Minibinder design against a putative transcriptional regulator

The target is a putative transcriptional regulator from Candidatus Nitrososphaera evergladensis.

Target sequence: MQSTVSSEALKFDLELVKLYDGTKQCPINFTLKLIGNKFTLLILRNMIYFKQNRFNQFLNSIEDINTKALTNRLKEMEHEGLIERRIFNEHPVKIEYYPTKQGLALKPLLDLMASYSLTCFSKEVKDGKKRSLSQIIKNGK

Starting binder sequence: SPLREYIDEARESGYEDRESAQEGLGNLAYQDDFTDEELDKLQSILESFSGSAQELLEAVEEAFFNN

This is the structural model for those sequences.
Amino acid sequence: MQSTVSSEALKFDLELVKLYDGTKQCPINFTLKLIGNKFTLLILRNMIYFKQNRFNQFLNSIEDINTKALTNRLKEMEHEGLIERRIFNEHPVKIEYYPTKQGLALKPLLDLMASYSLTCFSKEVKDGKKRSLSQIIKNGK
Amino acid sequence: SPLREYIDEARESGYEDRESAQEGLGNLAYQDDFTDEELDKLQSILESFSGSAQELLEAVEEAFFNN
């Protein structure tokens, strides 16, 4: 099969330029509006990589987050369809938070963000030593 | 109120550890849609108290119901 990557890539690039001419909403800008609060991706990071699902787990492990920010962010993320709650009828009530299919679809973006920083800015992110994403998440507990 | 019910149930059950009480309060704040003022009050209490679950929940009760 002859490769059509360059031809399709050219057509794709031309359509993106037309989107930036203001004829349609920019898909990158749309996604930024959805995830532009840094806690959105950090909560998803902890759900996906650390298998966290409880309020206190997020509160105690996400740098700079507090109760107000976490509560508001979780409510907005649920409203946006990125997470869902599972409520267990226990005493006291137990609530677990899970990513939806749409939330899980953001995992490749998280992978690329971490890879970019660890590759291009290892000195600024850690100690200048290249480390795998799993090593950094494990140590950031 | 759901917060009053939570505190009363915790008192009857003998209070769990501090971490469990903190998580329950966080879940309740989400579930009951606490206002920004209520969230600020809860956050201040959580930052001020390092004691037992009983001490935490008594501080919350005082702040929310005894004004």

All structures and outcomes described here are model predictions, and none has been checked by experiment.

The first variant, Glu19Arg in the binder's second helix, scores below the starting design, which remains the incumbent. Neither molecule settles into a reliable position on the target, so no contact can explain the cost of reversing this charge.

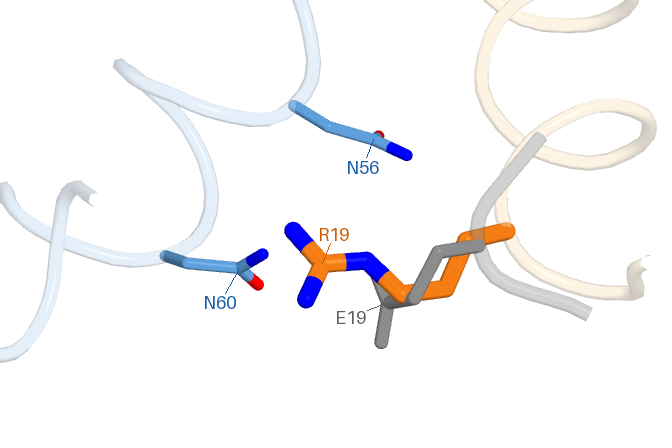
Glu19Arg with target Asn56 and Asn60; in the close-ups the old side chain is gray, the new one orange and the target's residues blue. Dashes in these pictures mark polar contacts in a single prediction; some don't hold up in repeat predictions, and the text doesn't count them.

Glu23Lys in the second helix, together with Leu39Ile in the third, is expected to hurt. One reverses a charge and the other puts a β-branched residue in a helix, but with the binding mode still uncertain, neither can be singled out.

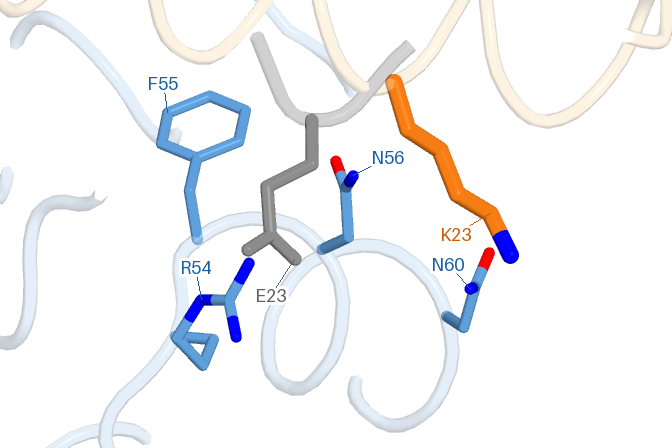
Glu23Lys with target Arg54, Phe55, Asn56 and Asn60.

Gln22Glu with Leu39Gln also scores below the incumbent. The pair adds a negative charge and makes a hydrophobic position polar, again with no dependable model of the complex to interpret.

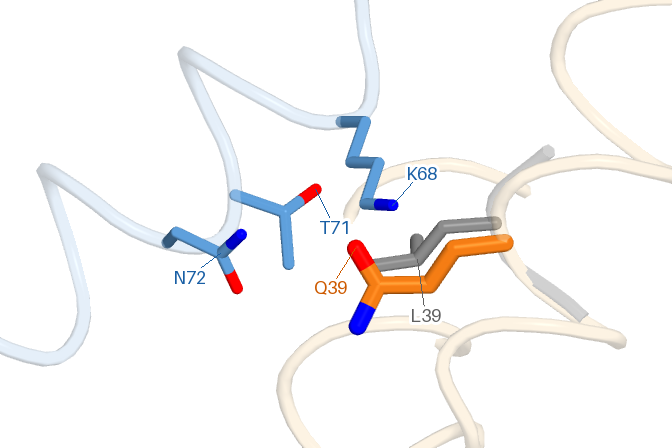
Leu39Gln with target Lys68, Thr71 and Asn72.

Glu23Gln is expected to reduce affinity. Glutamine keeps roughly the shape of glutamate, which suggests that the negative charge is useful, although no contacts can yet be assigned.

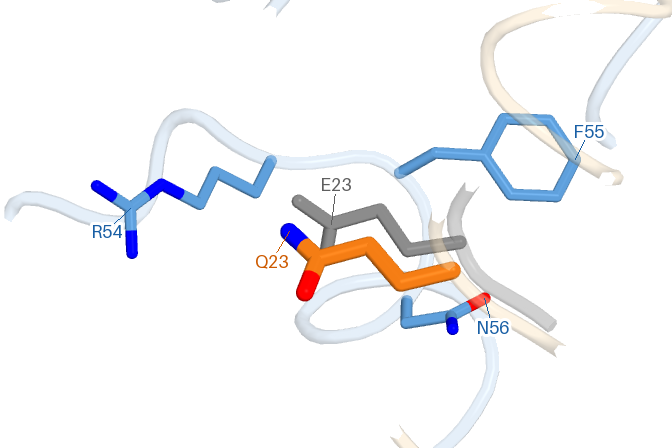
Glu23Gln with target Arg54, Phe55 and Asn56.

Glu9Asp in the first helix, combined with Glu19Ser, leaves the prediction essentially unchanged. Shortening these side chains does not resolve where the binder sits, and the starting design is kept.

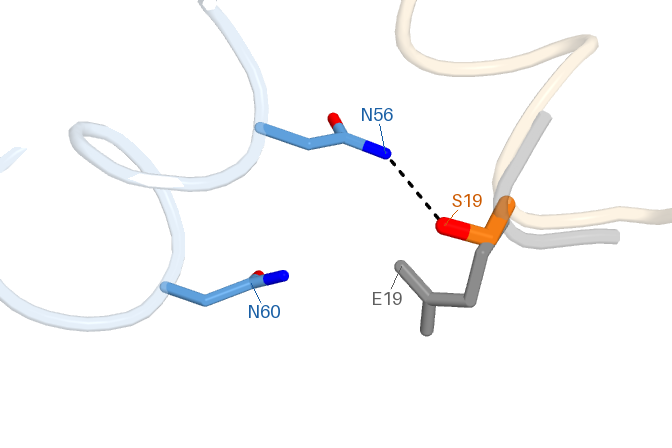
Glu19Ser with target Asn56 and Asn60.

With Leu28Met, in the second helix, the modelled interface improves greatly. The binder now takes up a well-defined position, with Met28 against Val93 and Ile95 of the target. The flexible, unbranched methionine may fit this hydrophobic patch more readily than leucine does. This variant becomes the incumbent.

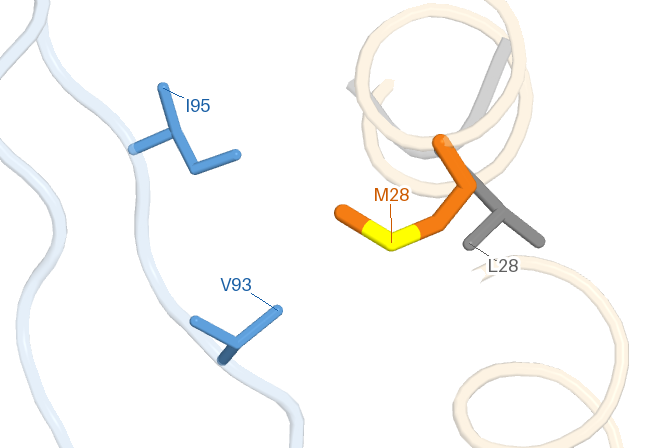
Leu28Met with target Val93 and Ile95.

Tyr6Met, in the first helix, scores below the new incumbent. Tyr6 rests on Pro92 in a target loop, whereas methionine finds no lasting partner, plausibly because a flat aromatic ring suits proline better. Binder Glu9 also leaves Pro92 as Tyr15 comes into contact with it, and hydrogen bonds shift along the second helix. Tyr6 stays.

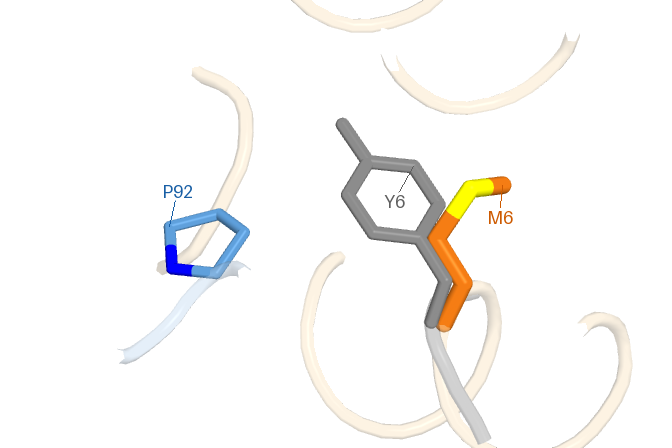
Tyr6Met with target Pro92.

Asn27Gln with Tyr30Asp is expected to reduce affinity sharply, and the binder loses its defined position. In the incumbent, Asn27 lies against target Ile95 and hydrogen-bonds to Tyr97, and through its backbone to Arg85. Tyr30 covers target Leu74, Lys75, Glu78, Arg85 and Tyr97, with a hydrogen bond to Glu78. Aspartate would give up much of that packing and bring a like charge near Glu78, while the longer glutamine could misplace its amide. Either might be responsible.

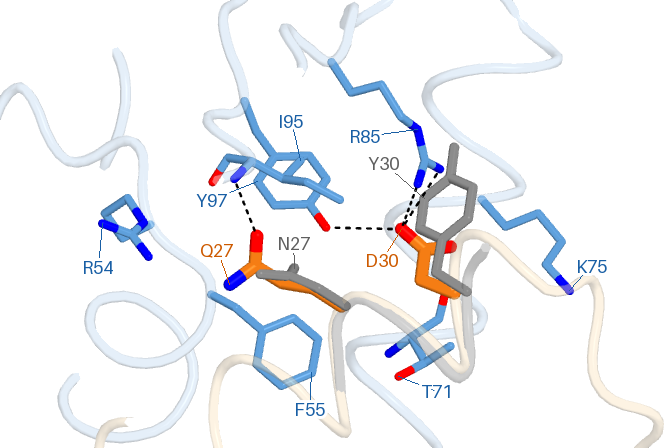
Tyr30Asp and Asn27Gln with target Arg54, Phe55, Thr71, Lys75, Arg85, Ile95 and Tyr97.

Ala10Leu with Gln43Arg scores far below the incumbent, and the placement again becomes unreliable. Ala10 only grazes target Pro92, while Gln43, in the third helix, sits against target Asn66 and hydrogen-bonds to the backbone of Lys68. Arginine may be unwelcome beside that lysine, or the bulkier leucine may disturb the first helix.

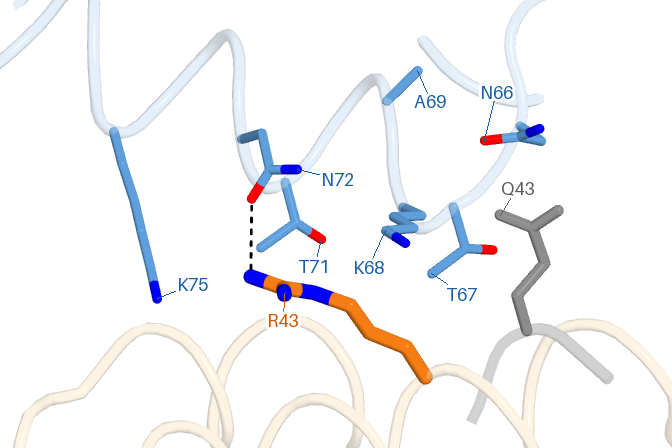
Gln43Arg with target Asn66, Thr67, Lys68, Ala69, Thr71, Asn72 and Lys75.

When Glu9Asn is paired with Asp40Glu, the modelled interface deteriorates. Glu9 hydrogen-bonds to target His91 and packs against Pro92, but the shorter asparagine only brushes them. Glu40 keeps both the packing and the salt bridge that Asp40 makes with target Lys68. The visible loss is therefore at position 9, making it the likelier cause.

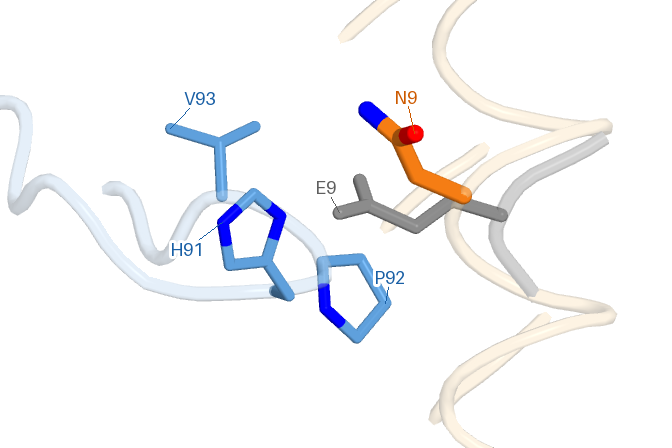
Glu9Asn with target His91, Pro92 and Val93.

Glu23Phe with Gln43Asn is expected to hurt badly, leaving no trustworthy binding mode. Glu23 lies along target Arg54, Phe55 and Asn56, forming a salt bridge with Arg54 and a hydrogen bond to the Asn56 backbone. Phenylalanine can make neither bond, and asparagine at 43 may be too short to reach the backbone of target Lys68. The two effects cannot be separated.

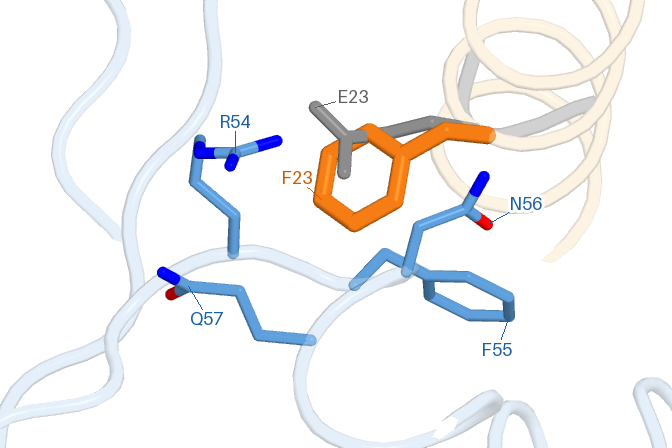
Glu23Phe, with the variant laid onto the incumbent's pose, beside target Arg54, Phe55, Asn56 and Gln57.

Tyr30Leu, together with the loop replacement Ser50Glu, scores above the incumbent. Leucine gives up the tyrosine's contact with target Glu78, hydrogen bond included, but keeps Leu74, Lys75, Arg85 and Tyr97 and adds Thr71. The backbone of binder Phe34 gains a hydrogen bond to target Lys75, and binder Tyr15 meets Pro92. Some contacts lapse, including the hydrogen bonds from binder Glu19 to Asn60 and from the Asn27 backbone to Arg85. Position 50 has no steady partner in either form, so a better fit of the compact leucine is the more natural reading, though it is not isolated. Both replacements are carried forward.

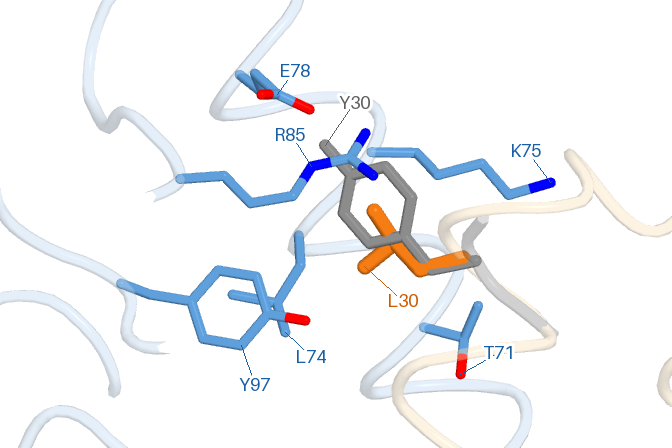
Tyr30Leu with target Thr71, Leu74, Lys75, Glu78, Arg85 and Tyr97.

Glu23Arg with Gln31Lys is expected to reduce affinity substantially, and the model can no longer place the binder with confidence. Glu23 pairs with target Arg54, while Gln31 hydrogen-bonds to target Arg85 and leans on Ile95. Each replacement would set a positive charge against an arginine, so repulsion is a reasonable inference. Every variant that removes Glu23 has fared worse, consistent with a need for its carboxylate.

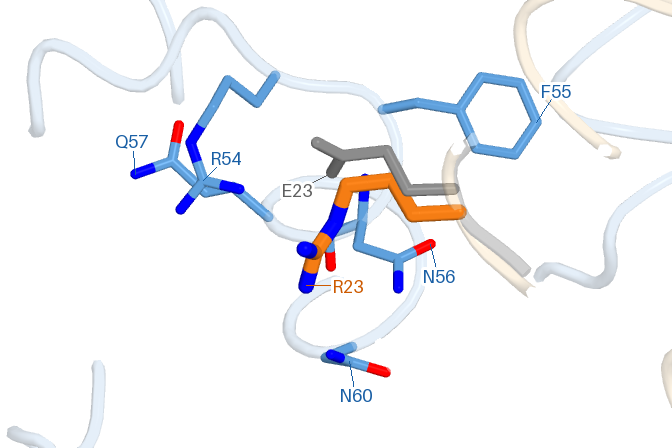
Glu23Arg, with the variant laid onto the incumbent's pose, beside target Arg54, Phe55, Asn56, Gln57 and Asn60.

Pro2Ser with Ala29Ser is expected to enhance affinity. Ala29, in the second helix, hardly reaches target Thr71, whereas serine adds a hydroxyl that hydrogen-bonds to it with little extra bulk. Position 2 has no lasting target contact before or after, so the new bond is the probable source, although an indirect effect of removing the proline is possible. The gain comes despite binder Met28 losing its packing against target Val93. Both serines join the incumbent.

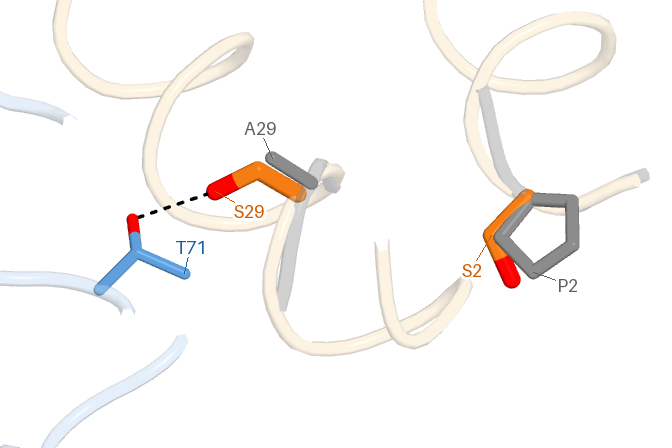
Ala29Ser and Pro2Ser with target Thr71.

Glu9Asn, this time with Gln22Glu, scores below the incumbent. Asn9 loses the packing of Glu9 against target Pro92, and Glu22 loses the faint contact of Gln22 with target Asn56 and Leu59. Binder Glu16 picks up Pro92, apparently without compensating. Both variants containing Asn9 loosen its hold on this loop, suggesting that the longer side chain helps, though neither tests it alone.

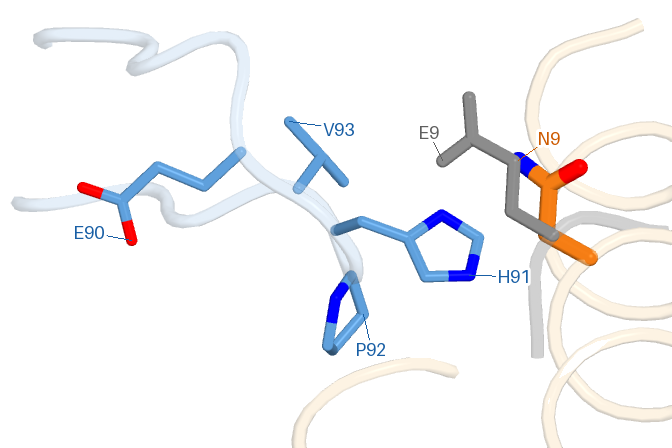
Glu9Asn with target Glu90, His91, Pro92 and Val93.

With Leu30Tyr and Leu39Ile, the modelled interface deteriorates markedly. Tyrosine recovers its hydrogen bond to target Glu78 and packs against Tyr97, but gives up the contacts that Leu30 makes with Phe55 and Thr71. Ile39 keeps target Lys68 and likewise loses Thr71. Elsewhere, binder Gln31 leaves Ile95, while Glu9 gains packing on His91 and Gln43 on Thr67. Loss of packing around Thr71 may explain the drop, but the share of each replacement is unknown. The incumbent stands.

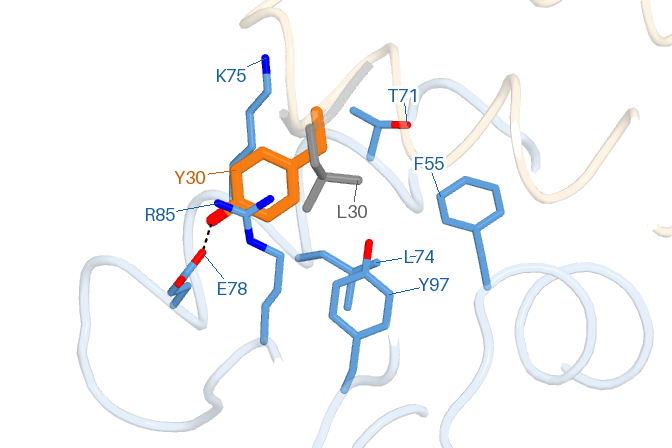
Leu30Tyr with target Phe55, Thr71, Leu74, Lys75, Glu78, Arg85 and Tyr97.

The best design overall carries Pro2Ser, Leu28Met, Ala29Ser, Tyr30Leu and Ser50Glu. It scores far above the start and has a confidently modelled interface.

Final binder sequence: SSLREYIDEARESGYEDRESAQEGLGNMSLQDDFTDEELDKLQSILESFEGSAQELLEAVEEAFFNN

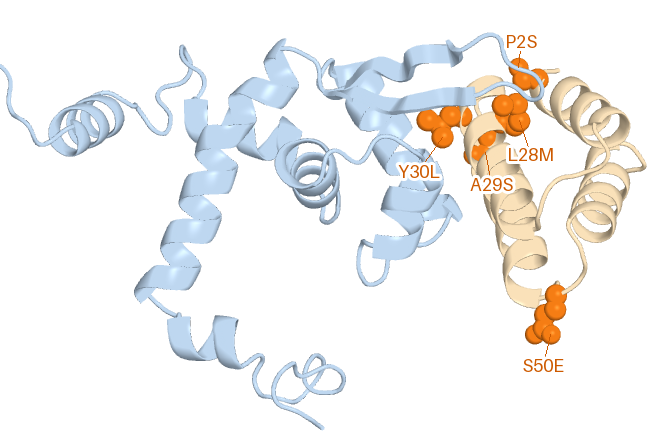
The whole final complex, with the target pale blue, the binder pale orange and the side chains that differ from the start as orange spheres.

For this target, the predictions favor a compact hydrophobic residue at binder position 30, where leucine meets target Phe55, Thr71, Leu74, Lys75 and Arg85. Target Thr71 is further engaged by a small hydroxyl at 29 and a leucine at 39, and binder Leu46 covers the nearby Thr67. Methionine is preferred to leucine at 28: it first gives the complex a defined geometry, although its own contacts do not persist in the final model.

Around this center, the models favor acidic residues facing the target's positive charges: binder Glu23 with Arg54, Asp33 with Lys75 and Asp40 with Lys68. Neutral amides supply hydrogen bonds, Asn27 to target Tyr97, Gln31 to Arg85 and Gln43 to the backbone of Thr67 and Lys68, while binder Glu19 bonds to Asn56 and Asn60. Target Pro92 appears best served by an aromatic ring at binder position 6 and a long side chain at 9.

The predictions disfavor losing the acid at 23, placing positive charges at 19, 23, 31 or 43, altering the length of the amides at 27 and 43, putting aspartate at 30 or replacing Leu39. Most of these cautions come from paired replacements, some without a defined complex, so they are less certain for any single position.